Designing a minibinder for a Pristionchus ubiquitin-like protein

The target is a ubiquitin-like domain-containing protein from Pristionchus, possibly just one domain of it. The site combines nonpolar side chains on its strands with the neighbouring loops.

Target sequence: MDQLQSSDGVTVKLVLVCGKSASFLFPSTSTAGEITEAVHVDWPSEWEDEKVENSSMLKLIYHGRFLHGSVSLQTLGFEAGSATAMHLVTRESLPQPDSKEKQSNRKQRRCCNCCSLS

Starting binder, 67 residues in three helices: SEIERLIEEAFNLALEAMENRAKIPRFLRVYNRLIRVVRREGHISEEERELIEILEKYARLFEKMLQ

A model of the two together, with the target as the first chain:
Amino acid sequence: MDQLQSSDGVTVKLVLVCGKSASFLFPSTSTAGEITEAVHVDWPSEWEDEKVENSSMLKLIYHGRFLHGSVSLQTLGFEAGSATAMHLVTRESLPQPDSKEKQSNRKQRRCCNCCSLS
Amino acid sequence: SEIERLIEEAFNLALEAMENRAKIPRFLRVYNRLIRVVRREGHISEEERELIEILEKYARLFEKMLQ
């Protein structure tokens, strides 16, 4: 429960594509998967409009690359007392409220698109 | 590669542009160069495609901020 002081961990600022950001403190041994899960569990109230259903929908981007879930901050070269920023991207894979019923209507989707065959 | 380097630069500039709107023009120049290089090469990995889609969202956000 009682965690790190900033001198003992890595400060990670996560930036969303909508322009919101928040800073979090993690031990240098934390992996990308652990970070996304921790953030999902303790999701900032300011980000409520961006909330996803599960942590597997969250990805971190560092130096223009997706981080594999097993990559740790210390593997990236961060030491205790370091600070960095990363992109946190969320996937819009939330199901539509009526998607179960509209699934049956998709059988006719092929029909509706055929008009462009000329 | 040039595409990988441009993707990295664009993401770094996006972080800066969130805090400093003066960085937006440089982000957009790098993004536009990236799109031109991708068109010329004609092929990118699936990961690169996903990254570029995210950069497009940043580009649309930043263009609105300039208006």
């Amino acid at each position: 429960m009682d965690q790190l002081q900033s001198s003992d961990g890595v400060t990670v600022k996560l930036v969303l594509v909508c322009g919101k950001s928040a800073s979090f403190l993690f031990p240098s041994t934390s992996t990308a998967g652990e970070i996304t899960e921790a953030v999902h569990v303790d999701w900032p109230s300011e980000w409520e409009d961006e909330k996803v259903e599960n942590s597997s929908m969250l990805k971190l981007i560092y130096h223009g690359r997706f981080l594999h879930g097993s990559v740790s901050l210390q593997t990236l070269g961060f030491e205790a007392g370091s600070a960095t920023a990363m992109h946190l991207v969320t996937r819009e894979s939330l199901p539509q409220p009526d998607s179960k019923e509209k699934q049956s209507n998709r059988k006719q989707r092929r029909c509706c698109n055929c008009c462009s065959l000329s | 590669s040039e595409i990988e380097r441009l993707i990295e630069e664009a993401f770094n500039l996006a972080l800066e542009a969130m805090e400093n709107r003066a960085k937006i023009p440089r982000f957009l120049r790098v993004y536009n160069r990236l799109i031109r290089v991708v068109r010329r090469e004609g092929h990118i990995s699936e990961e690169e495609r996903e990254l570029i889609e995210i950069l497009e969202k940043y580009a649309r956000l930043f263009e609105k901020m300039l208006q």

On binder helix 1, F11 and L15 cover a target patch made of V15, I61, G64, A85 and H87, flanked by salt bridges from binder E4 and E19. On helix 3, L51, I54 and Y58 run from target F66 across to V17. Each mutant is made from the best design so far, called the baseline. All structures and outcomes here are computed predictions, not laboratory measurements.

The first mutant is E50D+L61I. Binder E50 rests on target F66 and forms a salt bridge with R91, while L61 only grazes target V17, C18 and G19. The ranking is about the same, so the baseline stays. D50 keeps both partners, and binder I61 and M18 settle against target V17. The shorter acid appears able to do the same job.

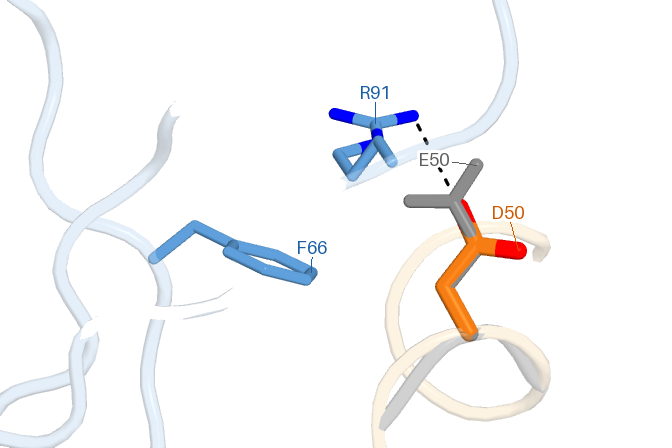
E50D beside target F66 and R91, with the old binder overlaid on the new pose, the old side chain gray, the new one orange and target residues blue. Throughout, dashed lines are the polar contacts of just the one model drawn; the text counts only contacts that most of the models share.

In E50V+L51I, the same glutamate changes along with binder L51, which lies against target I61, G64 and F66. This mutant ranks far worse. V50 reaches target F66, L94 and P95 but cannot pair with R91, and I51 keeps only F66. Branching close to the backbone may keep isoleucine from fitting where leucine does, though the lost acid could also contribute.

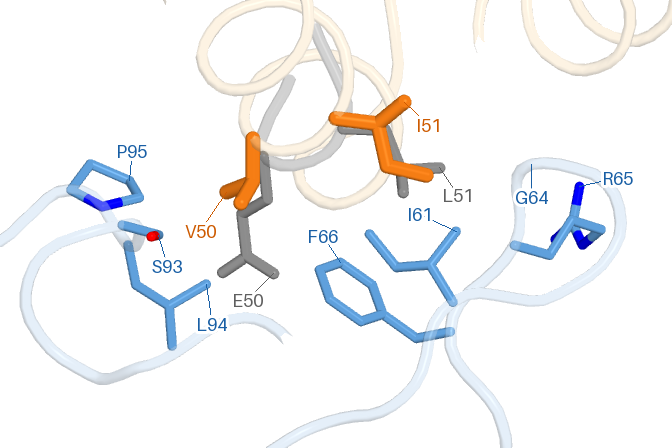
L51I and E50V with target I61, G64 to F66, and S93 to P95.

E19W+E47W replaces two binder acids: E19 pairs with target K13, and E47 touches target F66 and hydrogen bonds to its backbone. Predicted affinity falls. W19 lies on target K13 and V15, and W47 moves to R65. The added ring surface probably fails to repay the lost polar interactions.

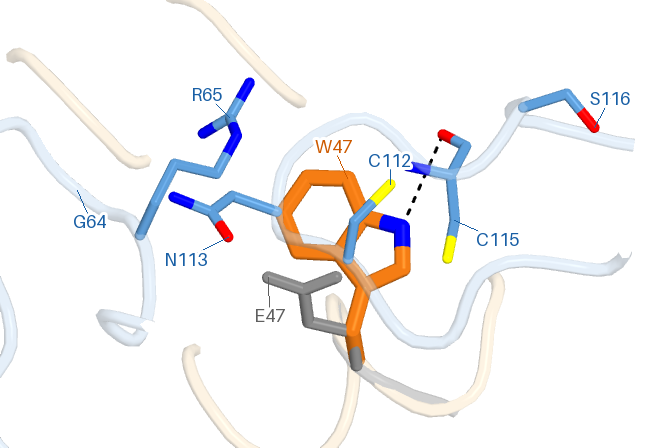
E47W near target G64, R65, C112 and C115, with the old binder overlaid on the new pose.

Next is F11M+E53Y. Binder F11 contacts target I61, G64 and H87, with a backbone hydrogen bond to H87, whereas E53 has no consistent partner. The mutant ranks higher and becomes the baseline. M11 preserves the contacts of the phenylalanine, and Y53 lies along the target loop S93, L94 and P95, which binder E50 and I54 now also touch. The binder gives up its E4 and E50 salt bridges, to target R65 and R91, and the I7 contact with G64. A broad ring covering more of the target is a plausible explanation, but neither mutation is tested alone.

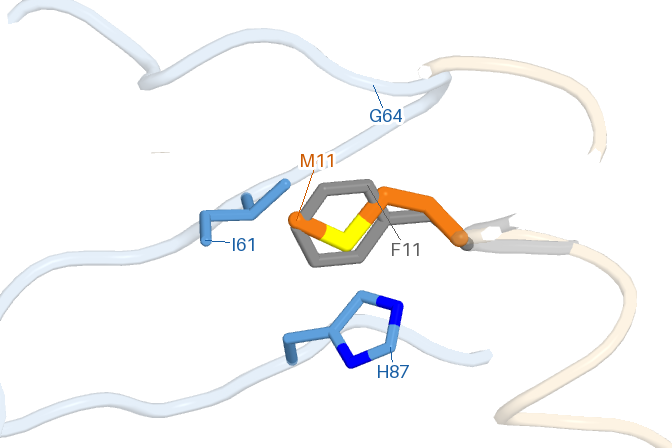
F11M with target I61, G64 and H87, the old binder overlaid on the new pose.

E19D+Y58L shortens the partner of target K13 and replaces binder Y58, which touches target L16, V17 and H87 and hydrogen bonds to H87. Predicted affinity holds about steady, and neither mutation is kept. D19 still makes the salt bridge, while L58 retains only V17. Apparently the tyrosine's hydrogen bond is dispensable in this combination.

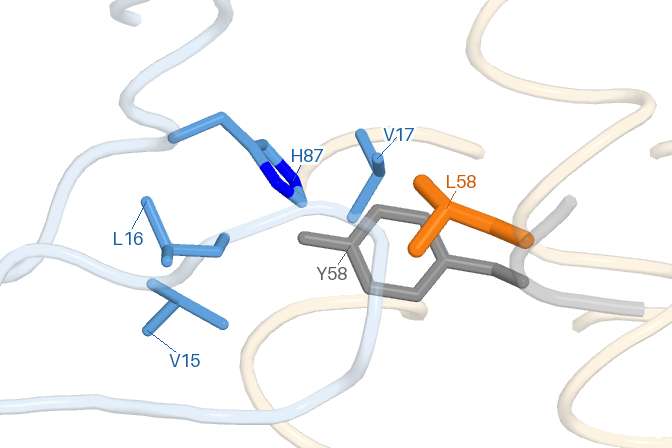
Y58L beside target V15, L16, V17 and H87.

M11I+L51F alters two binder residues that meet over target I61 and G64, with M11 also reaching H87 and L51 reaching F66. It ranks far lower. I11 holds on to H87 alone, while F51 keeps the leucine's partners and adds target R65. Isoleucine may lack the necessary reach, and the larger ring may crowd the shared patch.

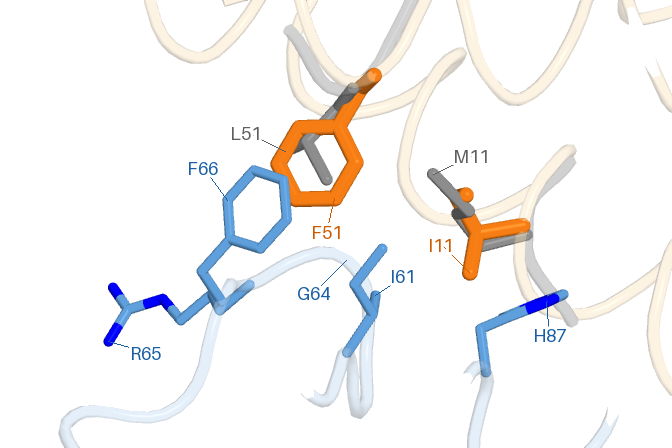
L51F and M11I around target I61, G64, R65, F66 and H87.

With I7V+N12D, the changes fall on helix 1 residues that merely brush the target, I7 at G64 and N12 at H63. The rank hardly moves and the baseline stands. V7 remains marginal, while D12 now leans on H63 and hydrogen bonds to it. A new bond at the rim may gain little over bonding to water.

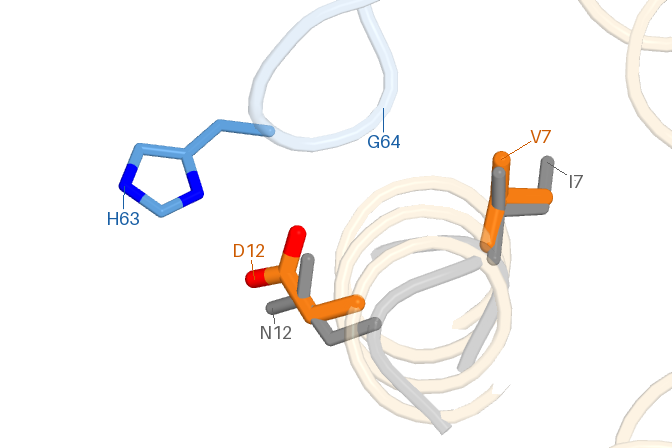
N12D and I7V next to target H63 and G64.

E8K+L15Q reverses the charge of binder E8, which touches target H63, and puts an amide where L15 covers target V15, A85 and H87. The pair ranks worse. K8 still meets H63, and Q15 hydrogen bonds to H87 but leaves V15. Binder Y53 also loses target S93 and L94. A polar group probably suits this largely nonpolar patch less well, although the charge reversal cannot be excluded.

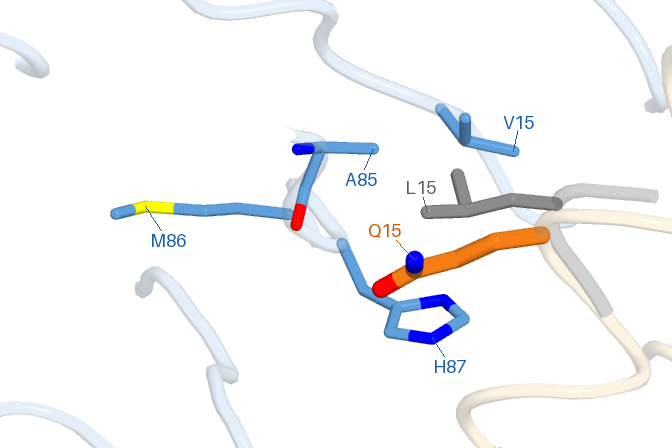
L15Q with target V15, A85, M86 and H87.

N32R+K57R involves binder N32, on helix 2 with no lasting target contact, and K57, which rests on target V17. There is no real change in predicted affinity, so neither carries forward. R32 stays out of the interface and R57 still meets V17, presumably because arginine offers a similar long stem and positive tip.

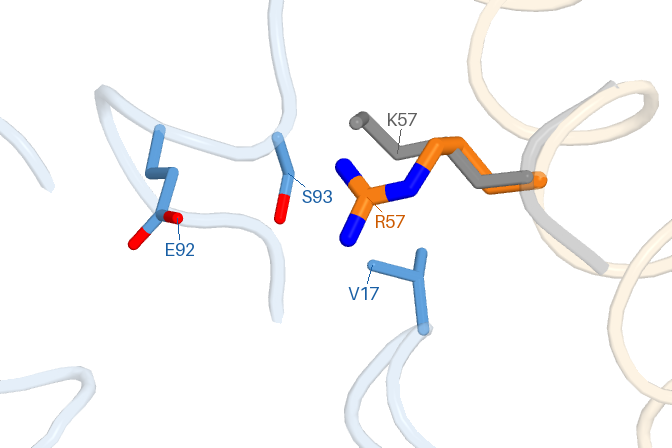
K57R near target V17, E92 and S93.

L51Y+Y58K swaps the binder leucine over target I61, G64 and F66, and the tyrosine over L16, V17 and H87. Predicted affinity falls steeply. Y51 adds target R65 and hydrogen bonds to the backbone of G64 and F66. K58 keeps V17 and bonds to the L16 backbone, but leaves H87. The new bonds may be outweighed by excess bulk at 51 or by a charge against the nonpolar surface facing 58.

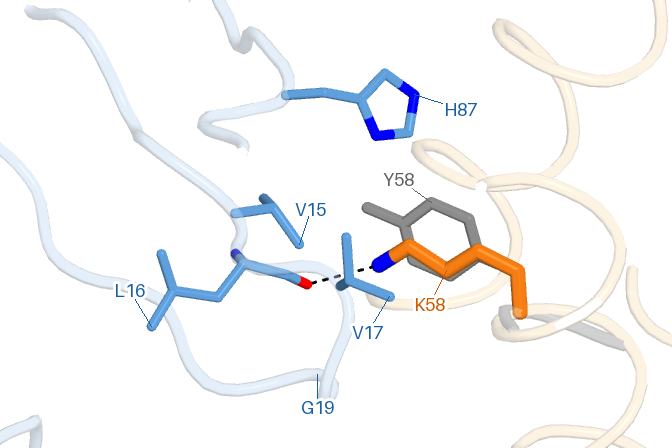
Y58K with target V15 to V17, G19 and H87, the old binder overlaid on the new pose.

K57E+Y58F changes two binder neighbours on target V17, reversing a charge and removing the hydroxyl that bonds to H87. The result ranks far worse. Both still touch V17 and F58 keeps H87, but the binder shifts, with Y53 losing target S93 and L94, and E50 trading P95 for R91. Since the mutant with leucine at 58 manages without the hydroxyl, the acid at 57 is the likelier cause.

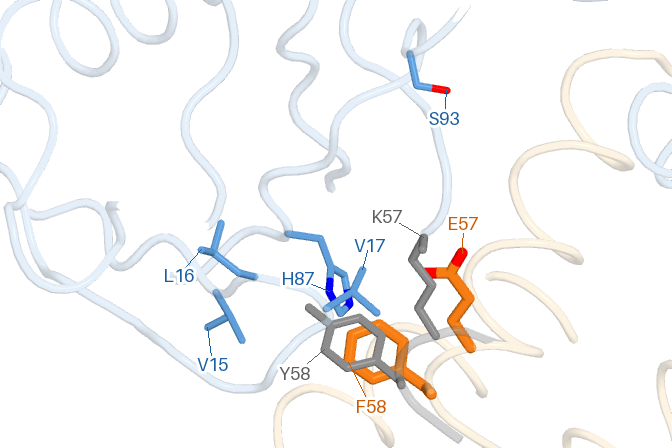
Y58F and K57E beside target V15 to V17, H87 and S93.

E19M+E47S returns to the binder acids that engage target K13 and the F66 backbone. It ranks much lower than the baseline. M19 scarcely reaches K13, and S47 touches F66 without the hydrogen bond. Binder I54 and Y58 also lose target V17 and L16, respectively. Together with the tryptophan mutant, this suggests that at least one of these acids matters.

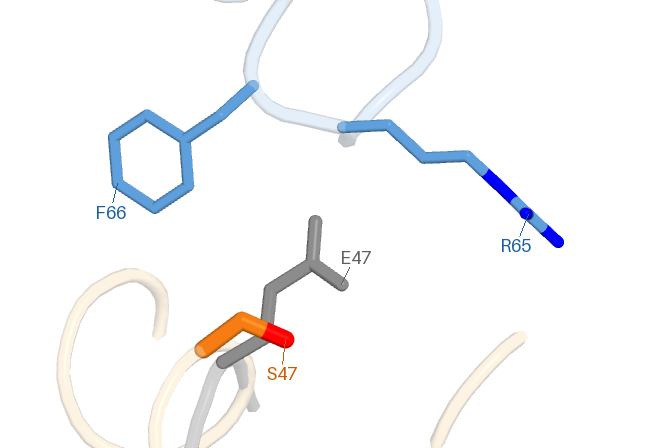
E47S next to target R65 and F66.

In M11D+K57W, an acid replaces the binder methionine on target I61, G64 and H87, and a large ring replaces the lysine on V17. There is a large fall in predicted affinity. D11 hydrogen bonds to H87 and the backbone of H63 and G64 but loses I61, while W57 finds no stable contact. Stripping water from a carboxylate is costly, which may compound the lost nonpolar packing.

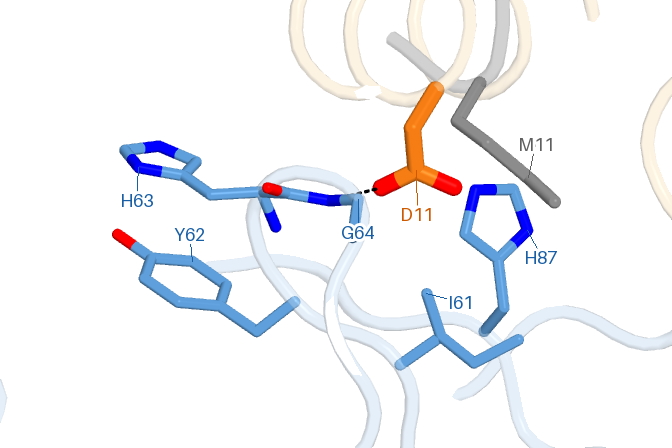
M11D among target I61, Y62, H63, G64 and H87.

P25Y+E48N changes binder P25 on helix 2 and E48 on helix 3, neither in steady contact with the target. This mutant ranks better and becomes the baseline, retaining F11M+E53Y. The new residues also stay off the target. Elsewhere, binder I7 regains target G64 and Y58 adds a hydrogen bond to the L16 backbone. Direct contacts do not explain the gain, though removing a helical proline might subtly adjust the bundle.

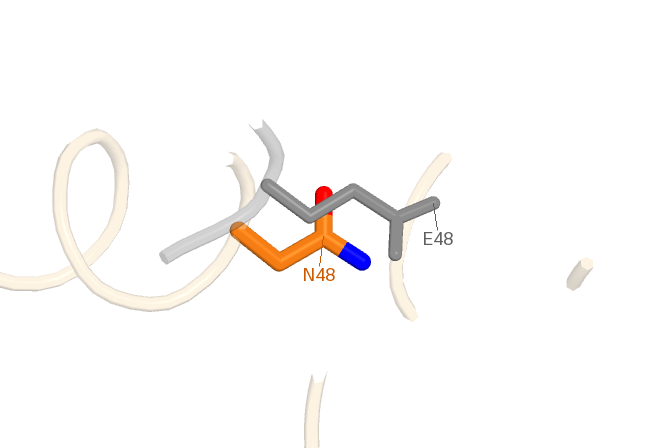
E48N, with no target residue close enough to draw.

I7Y+E8I acts where binder I7 meets target G64 and E8 meets H63. It ranks far lower. Y7 still lies on G64 without finding another partner, and I8 only skims H63 and G64. The ring may be too large for this loop, or the weakened H63 contact may be responsible.

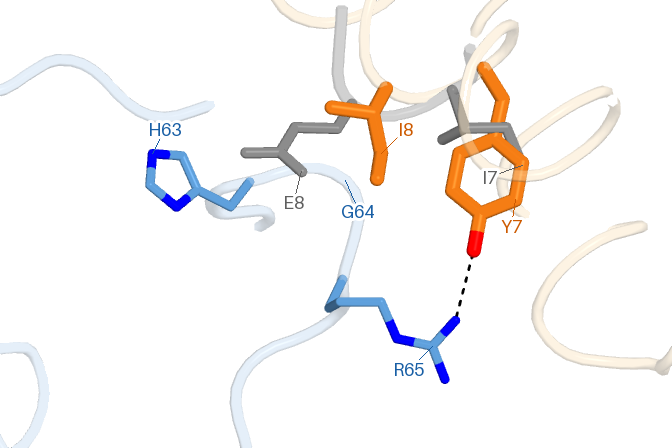
I7Y and E8I beside target H63, G64 and R65.

I54V+E63R trims binder I54, which touches target V17, I61, V89, S93 and L94, and changes binder E63, outside the interface. The two designs rank about level, and the baseline is retained. V54 keeps only I61 and V89, R63 remains unengaged, and binder R49 picks up target P95. That contact might compensate, but the tolerance for lost packing is not clearly explained.

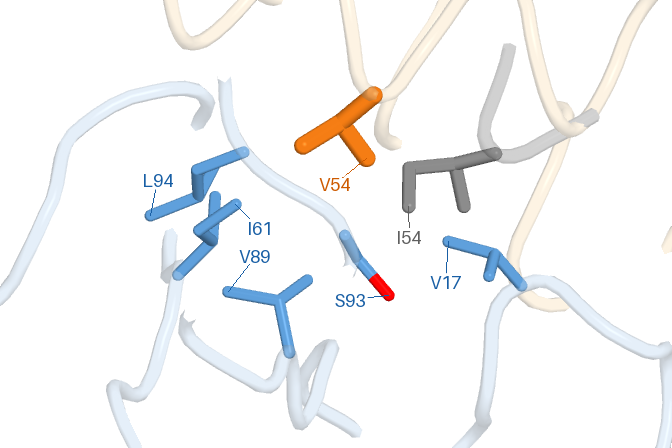
I54V with target V17, I61, V89, S93 and L94.

E8D+E47M shortens the binder glutamate on target H63 and makes the one on F66 nonpolar. Predicted affinity falls. The binder moves on the target, leaving D8 with only a glancing contact to H63 and G64, and M47 hardly touching F66. Length at 8 or polarity at 47 may help position the helices.

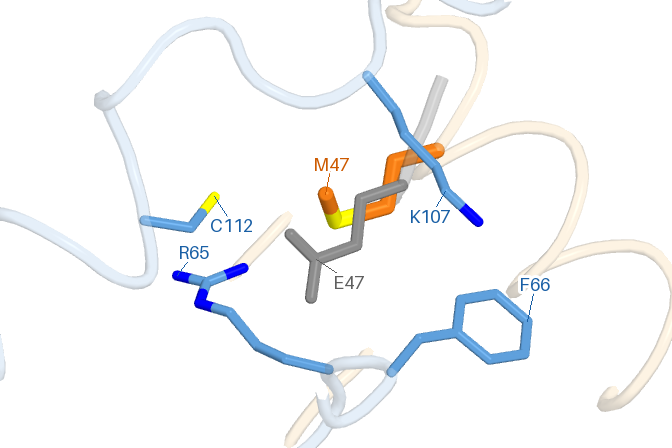
E47M near target R65, F66, K107 and C112.

The best design overall is F11M+P25Y+E48N+E53Y, which ranks far higher than the start and has a confidently predicted interface.

Final sequence: SEIERLIEEAMNLALEAMENRAKIYRFLRVYNRLIRVVRREGHISEENRELIYILEKYARLFEKMLQ

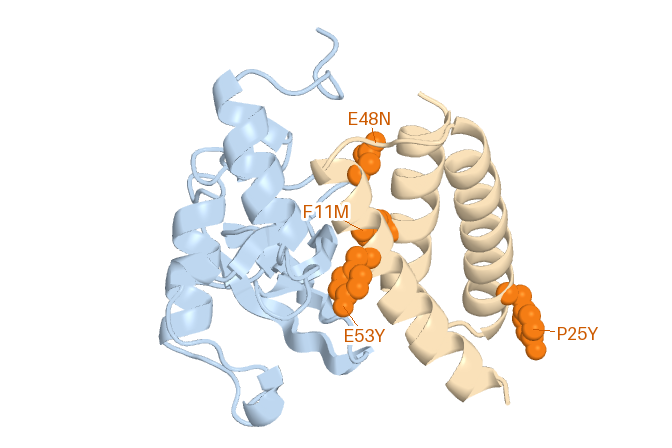
The final complex, with the target pale blue, the binder pale orange and side chains that differ from the start as orange spheres.

The predictions favor a nonpolar centre with carefully sized side chains: binder M11 and L51 over target I61 and G64, and L15 over V15, A85 and H87. Phenylalanine makes the same contacts at 11. On helix 3, the favored arrangement has Y53 along the target's S93 to P95 loop, isoleucine or valine at 54, and lysine or arginine at 57 beside tyrosine or leucine at 58, both facing target V17. Around the rim, it has an acid at binder 19 for target K13, and glutamates at 8 and 47 for H63 and F66. Binder Y25 and N48 help as a pair, apparently indirectly.

The predictions disfavor mutants with isoleucine or an aromatic ring at binder 51, isoleucine or aspartate at 11, glutamine at 15, no positive charge at 57, or those rim acids removed. Because mutations always come in pairs, each single-position preference is an inference. The broader pattern is that extra hydrogen bonds do not raise predicted affinity here when they come at the expense of well-fitted nonpolar packing.